Mutating a nanobody against a PqqD family protein

The target is a PqqD family protein from Bacteria division WOR-3, possibly one domain of it: MENPLPQILAKDPRYKSEAYVFVHDALGYTWQRLEQRRHVTGRELLEGIKDLALKRYGQMAHAVLRSWGVRTTDDFGNLVFNLVDAGLLSKTEEDRIEDFHAVYDFDDAFVGSYDIGDSSRTE

We start from this nanobody, numbered sequentially along its chain rather than by an antibody scheme: QVQLQESGGGLVQAGGSLKLSCTASGLTYRIAFAGWFRQIARKKREFVASIDWRDGSTNYLDSVKGRFIISRDDAKNTLYLQMNSLKPEDTAVYYCAALASKNPEVYENGKQYWGQGTQVTVSS

Every structure and every change in binding here comes from a model's prediction of the interface, not from measurement.

Round 1. We begin in the nanobody's CDR2 with R54->L. The arginine only grazes the target's E18. Predicted affinity is essentially unchanged, so the starting design remains the parent sequence. The leucine finds no lasting contact, which suggests that the arginine's brush with E18 is worth little.

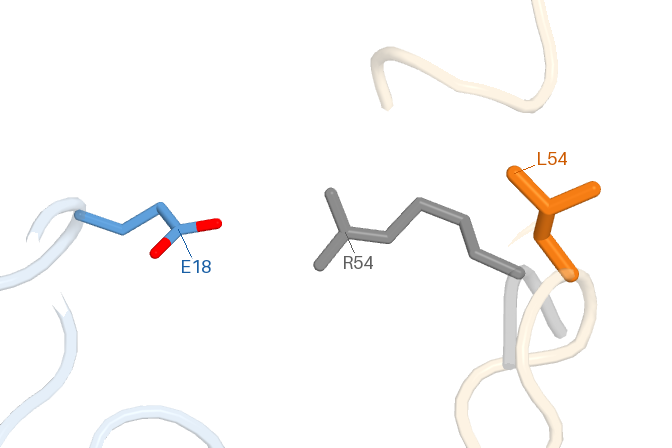
R54->L beside the target's E18, with the old side chain in gray, the new one in orange and target residues in blue. In every panel, a dashed line is a polar contact in that particular model; the description keeps to bonds found in a majority of the models.

Round 2. Now consider Y107->W, in CDR3, where the tyrosine rests against the target's Y57 and V64. This is a better predicted binder, and it becomes the parent sequence. Tryptophan keeps those contacts and also reaches the target's S67. Its broader ring probably covers more of this largely nonpolar helical surface.

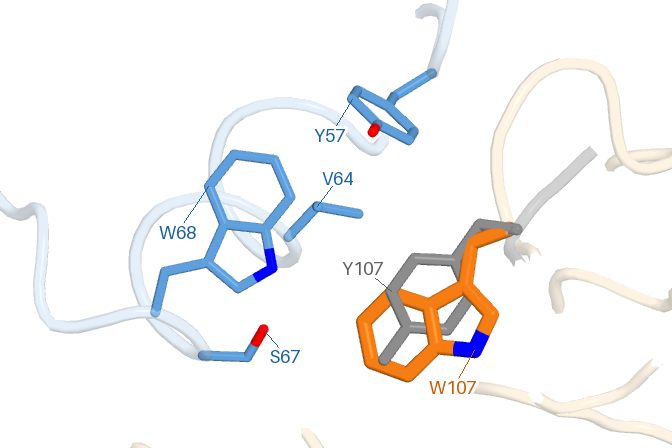
Y107->W with the target's Y57, V64, S67 and W68.

Round 3. Here we take N103->H + E108->A + G110->V, all in CDR3. E108 lies against the target's R56 and Y57 and forms a salt bridge with R56, while N103 and G110 have no steady contacts. Predicted affinity is higher, and we carry all three forward. H103 still makes no lasting contact and A108 only skims R56, but V110 now sits against Y57. The pose shifts too, and the nanobody's D52 gains a salt bridge to the target's K16. New packing may outweigh the lost bridge to R56, though we cannot credit any single mutation.

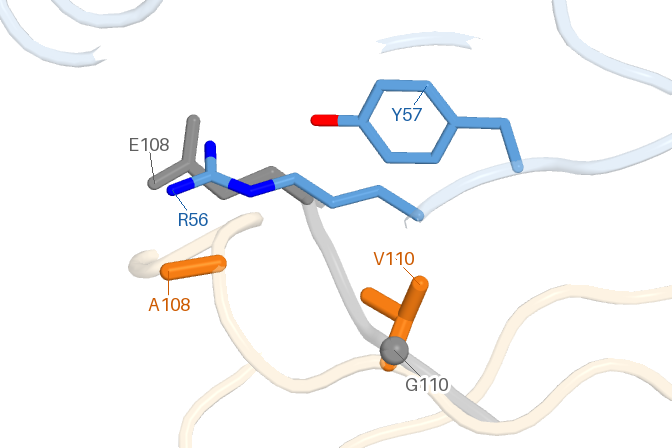
E108->A + G110->V with the target's R56 and Y57, the old binder laid onto the new pose.

Round 4. A32->I enlarges a CDR1 residue that has no steady contact with the target. By the model, the variant is more likely to bind, so I32 joins the parent sequence. The isoleucine makes no steady contact either, so the contacts don't explain the gain. It might support the neighbouring F33, but that is a guess.

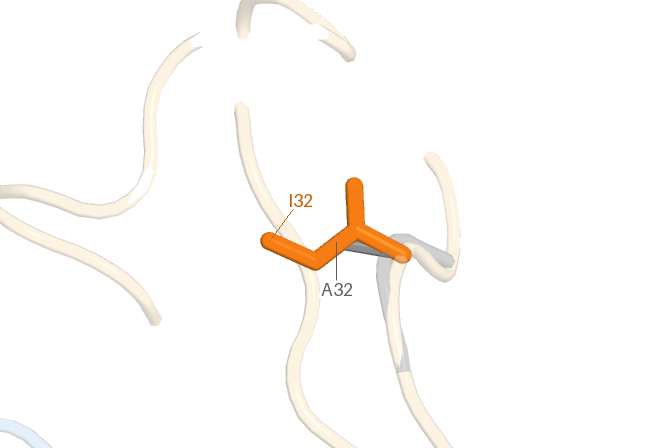
A32->I, with no target residue close enough to draw.

Round 5. Back in CDR2, we have D52->W. The aspartate pairs with the target's K16 and sits near the like-charged E18. Predicted affinity is much lower, and we keep the parent sequence. Tryptophan does touch the target's V64 and W68 and hydrogen-bonds to S67, but the pose shifts, and the nanobody's D55 and S57 also lose their bonds to K16. The bulky ring seems to gain its contacts at the cost of this polar network.

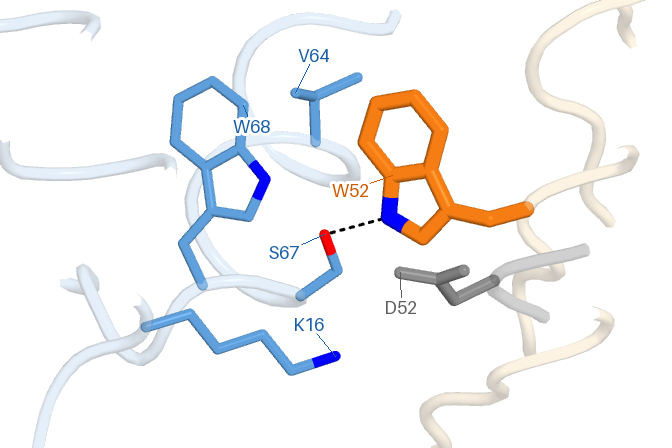
D52->W with the target's K16, V64, S67 and W68.

Round 6. What about F33->L? This CDR1 phenylalanine lies on the target's A63, V64 and S67. We get a poorer predicted binder and set it aside. Leucine touches the same residues and adds M60, yet the nanobody's L99 loses the target's Y57, and its S57 loses the bond to K16. Perhaps a flat ring seats the surrounding loops better than a branched chain does.

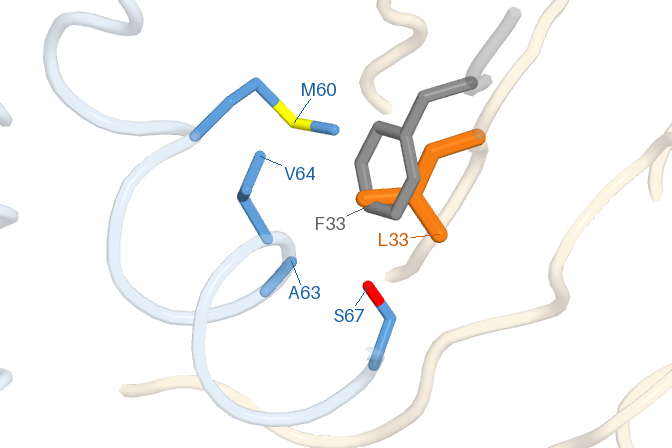
F33->L with the target's M60, A63, V64 and S67.

Round 7. F33->E puts an acid in place of that same ring on the target's A63, V64 and S67. The model makes this variant far less likely to bind, and F33 stays. No reliable pose emerges, so we have no new contacts to read. Burying a charge against this mostly nonpolar patch is probably costly, on top of losing the ring.

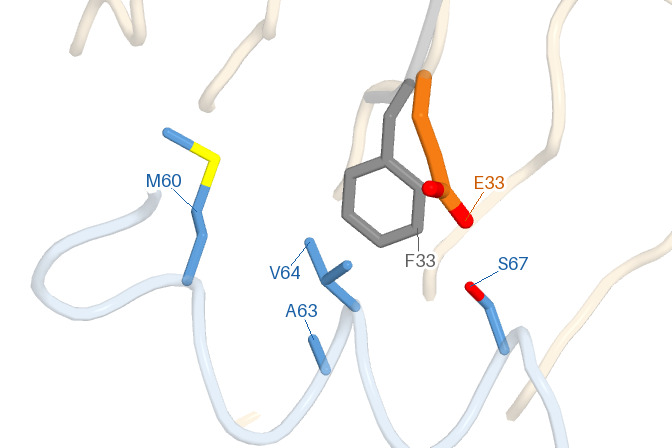
F33->E laid onto the parent sequence's pose, with the target's M60, A63, V64 and S67.

Round 8. N59->S shortens a CDR2 residue that leans on the target's R66. Predicted affinity holds about level, and the parent sequence stands. Serine only brushes R66 and S67, so the asparagine's packing appears dispensable.

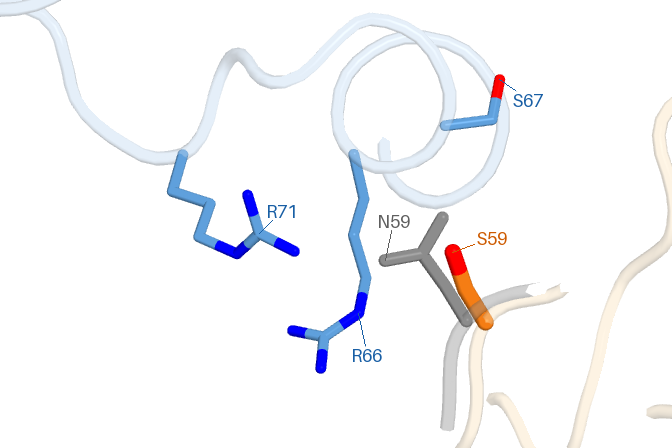
N59->S with the target's R66, S67 and R71.

Round 9. Take F33->Y + R54->Y + D55->S, spanning CDR1 and CDR2. F33 covers the target's A63, V64 and S67, R54 grazes E18, and D55 forms a salt bridge with K16. The combination is a much poorer predicted binder, and we drop it. The model cannot place it with confidence. A hydroxyl crowding the F33 site or the missing bridge could be responsible, but none of these mutations is tested alone.

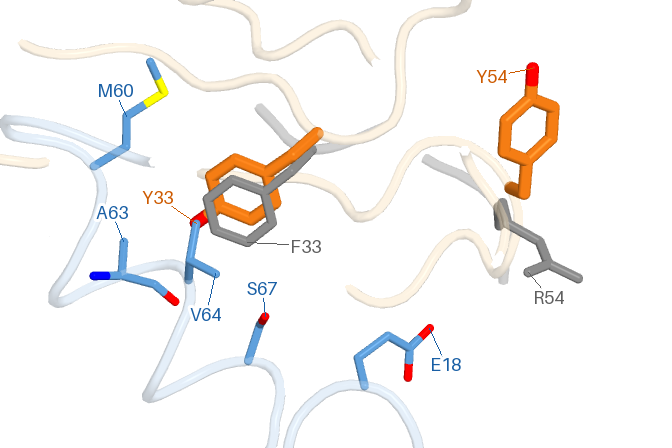
F33->Y + R54->Y with the target's E18, M60, A63, V64 and S67.

Round 10. D52->R reverses the charge that pairs with the target's K16 and sits near E18. This is about as good a predicted binder as the parent sequence, which we retain. Arginine bridges to E18 and lies against K16 and S67, now with K16 as its like-charged neighbour. Because the target offers both charges here, we seem to trade one pairing for another, an option tryptophan lacks.

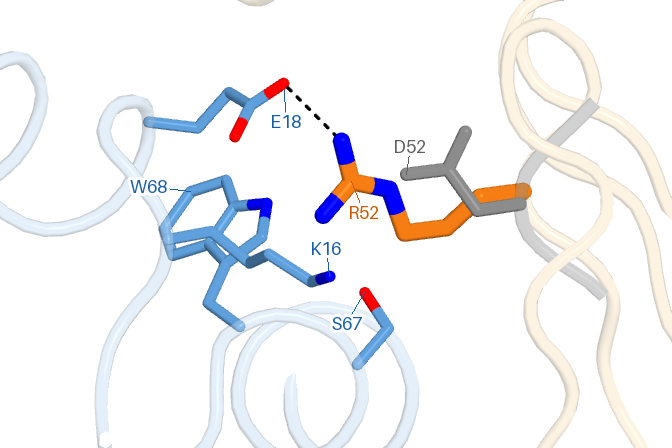
D52->R with the target's K16, E18, S67 and W68.

Round 11. In CDR3, A108->I replaces an alanine that just reaches the target's R56. Predicted affinity is lower, so we stay with alanine. Isoleucine packs against R56, and the nanobody's N59 gains a hydrogen bond to the target's R71. These added contacts don't account for the loss, though a branched, greasy side chain may suit this charged spot poorly.

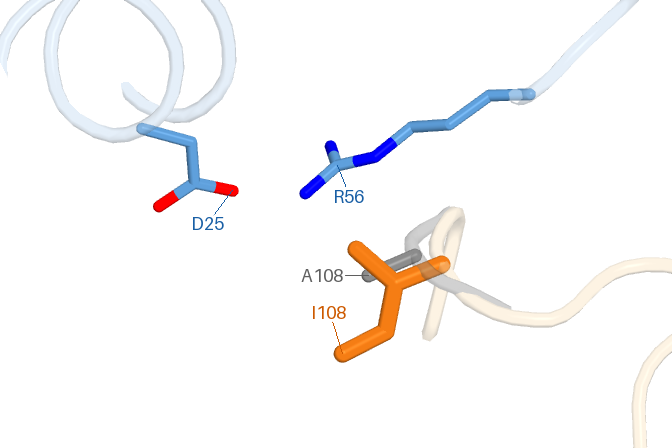
A108->I with the target's D25 and R56.

Round 12. With F33->G we remove the side chain that covers the target's A63, V64 and S67. This is a far poorer predicted binder and goes no further. There is no dependable pose to inspect. Glycine presumably leaves a hollow and loosens the backbone, again pointing to the value of the ring.

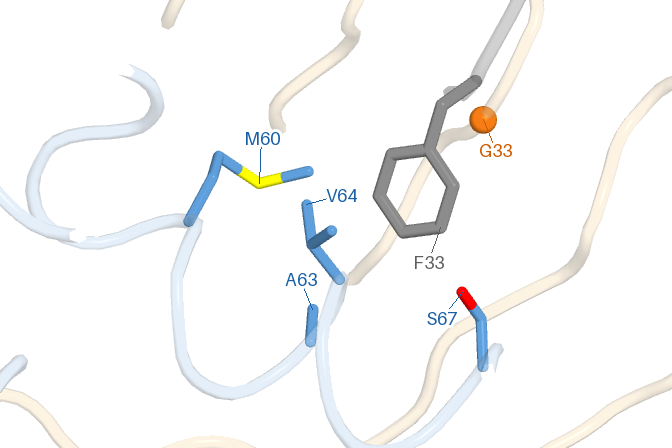
F33->G with the target's M60, A63, V64 and S67.

Round 13. Y29->L changes a CDR1 residue with no steady target contact. By the model, it is about equally likely to bind, and we keep the tyrosine. Leucine also stays clear of the target. Elsewhere the nanobody's N59 gains a hydrogen bond to the target's R71 while its Y60 loses one to R66, apparently an even exchange.

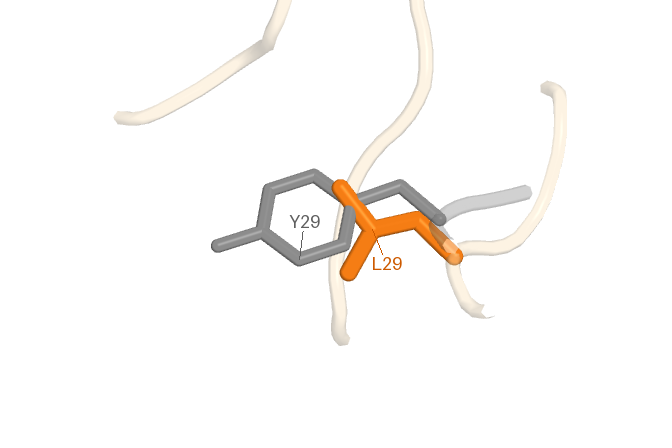
Y29->L, with no target residue near enough to show.

Round 14. Y113->E introduces a charge in CDR3, where the tyrosine has only a glancing contact with the target's M60. Predicted affinity hardly moves, and neither does the parent sequence. Glutamate makes the same faint contact, suggesting that this side chain is peripheral.

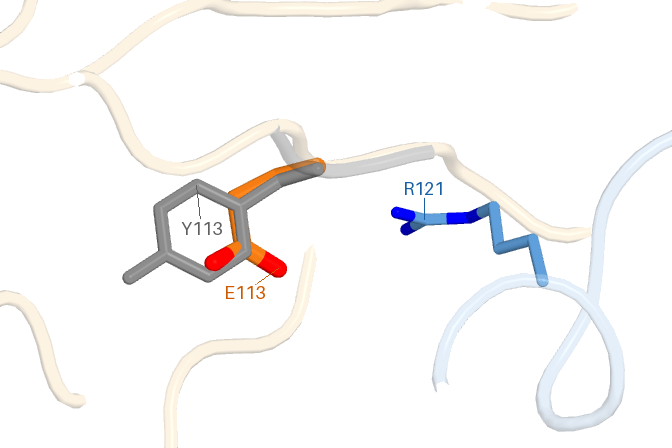
Y113->E with the target's R121.

Round 15. Now we combine D55->N + N59->S + Y113->L, across CDR2 and CDR3. D55 bridges to the target's K16, N59 rests on R66, and Y113 skims M60. The model makes this one less likely to bind, so it is not kept. N55 barely reaches K16, the nanobody's S57 loses its bond to that lysine, S59 has no steady contact, and L113 still skims M60. Since positions 59 and 113 have each tolerated a change, the lost charge at 55 is the likeliest cause, although it is not isolated.

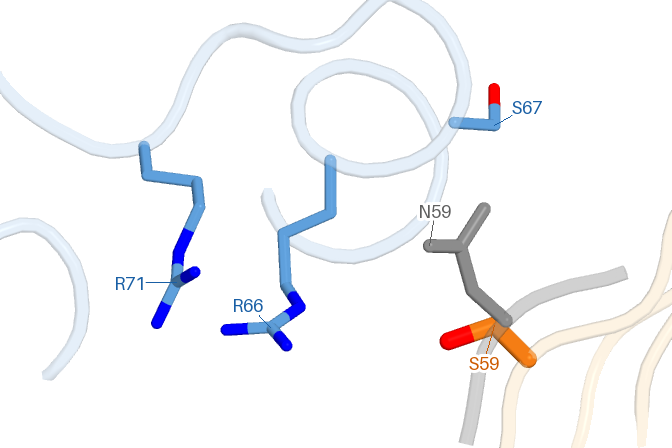
N59->S with the target's R66, S67 and R71.

Round 16. A98->P + L99->V + W107->D all fall in CDR3. A98 grazes the target's M60, and L99 lies on Y57 and M60. W107, in the parent sequence, contacts E18, Y57, V64 and W68, with a backbone hydrogen bond to Y57. Predicted affinity is far lower, and we discard the set. No convincing pose is found. Aspartate would put a charge near E18 where a large ring was, and proline could distort the loop, but we cannot separate the effects.

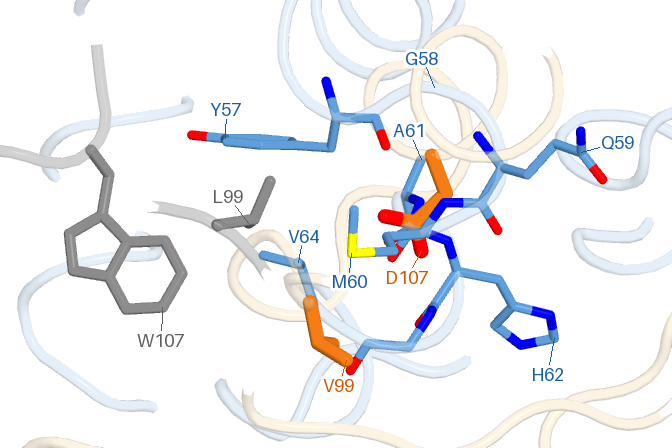
L99->V + W107->D laid onto the parent sequence's pose, with the target's stretch from Y57 to V64.

Round 17. L99->F enlarges the CDR3 leucine that sits on the target's Y57 and M60. The result is a much poorer predicted binder, so leucine stays. Phenylalanine keeps those contacts and adds V64, while the nanobody's Q112 moves its hydrogen bond from the backbone of the target's R56 to that of Y57. The ring may crowd an already filled space, though the contacts hardly explain so large a drop.

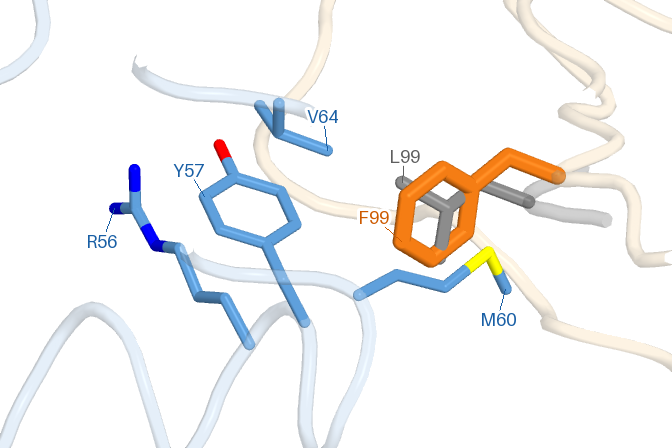
L99->F with the target's R56, Y57, M60 and V64.

Round 18. W107->V shrinks the CDR3 residue that spans the target's E18, Y57, V64 and W68. By the model, this variant is much less likely to bind, and we keep tryptophan. Valine just grazes Y57, the pose shifts, and the nanobody's D52 and D55 lose their salt bridges to the target's K16. The large ring appears to anchor the whole arrangement, consistent with its advantage over tyrosine.

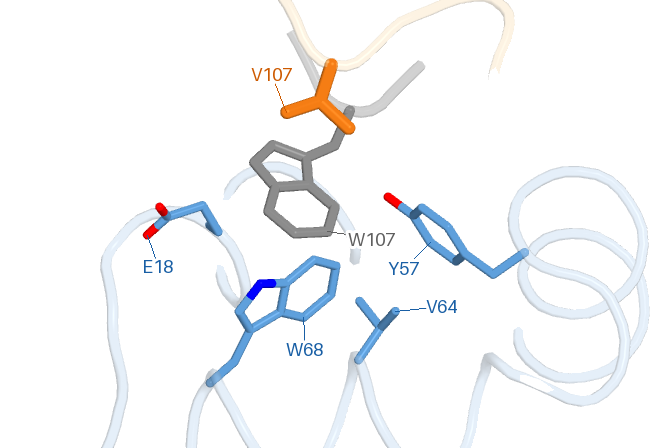
W107->V with the target's E18, Y57, V64 and W68.

Our best design is therefore the parent sequence from round 4, carrying A32->I + N103->H + Y107->W + E108->A + G110->V: QVQLQESGGGLVQAGGSLKLSCTASGLTYRIIFAGWFRQIARKKREFVASIDWRDGSTNYLDSVKGRFIISRDDAKNTLYLQMNSLKPEDTAVYYCAALASKHPEVWANVKQYWGQGTQVTVSS

It is a far better predicted binder than the starting nanobody, and its modelled interface is confident.

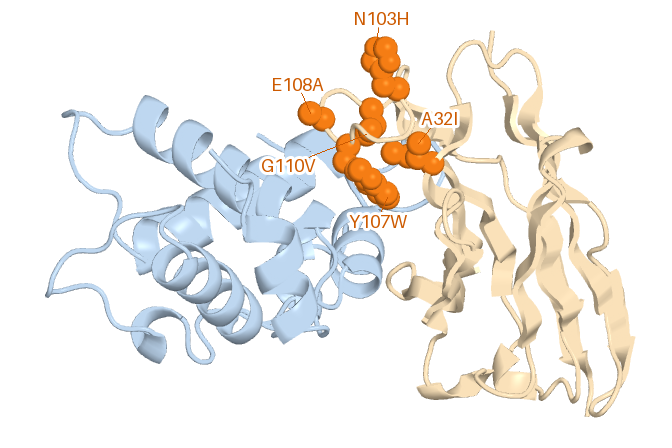
The whole final complex, with the target in pale blue, the binder in pale orange and the side chains that differ from the start as orange spheres.

So what does this target want? The predictions favor closely fitted hydrophobic side chains on its helical surface around Y57, M60, A63 and V64. On the nanobody, that means phenylalanine at 33, tryptophan at 107 and leucine at 99, with V110 and the framework's F37, F47 and W114 alongside. They also favor isoleucine at 32, for reasons the contacts leave open.

Around that core, the modelled complex uses polar partners. The nanobody's D52, D55 and S57 engage the target's K16, its D62 pairs with R66, and its Q112 bonds to the backbone of R56. Position 52 accepts either aspartate or arginine, and the acid at 55 is probably worth keeping. Positions 29, 54, 59 and 113 each tolerate the single mutation tried.

The predictions argue against shrinking or charging the aromatic anchors at 33 and 107, and against tryptophan at 52, phenylalanine at 99 or isoleucine at 108. Those bulkier residues all pack against the target, yet each lowers predicted affinity, so fit appears to matter more than added contact.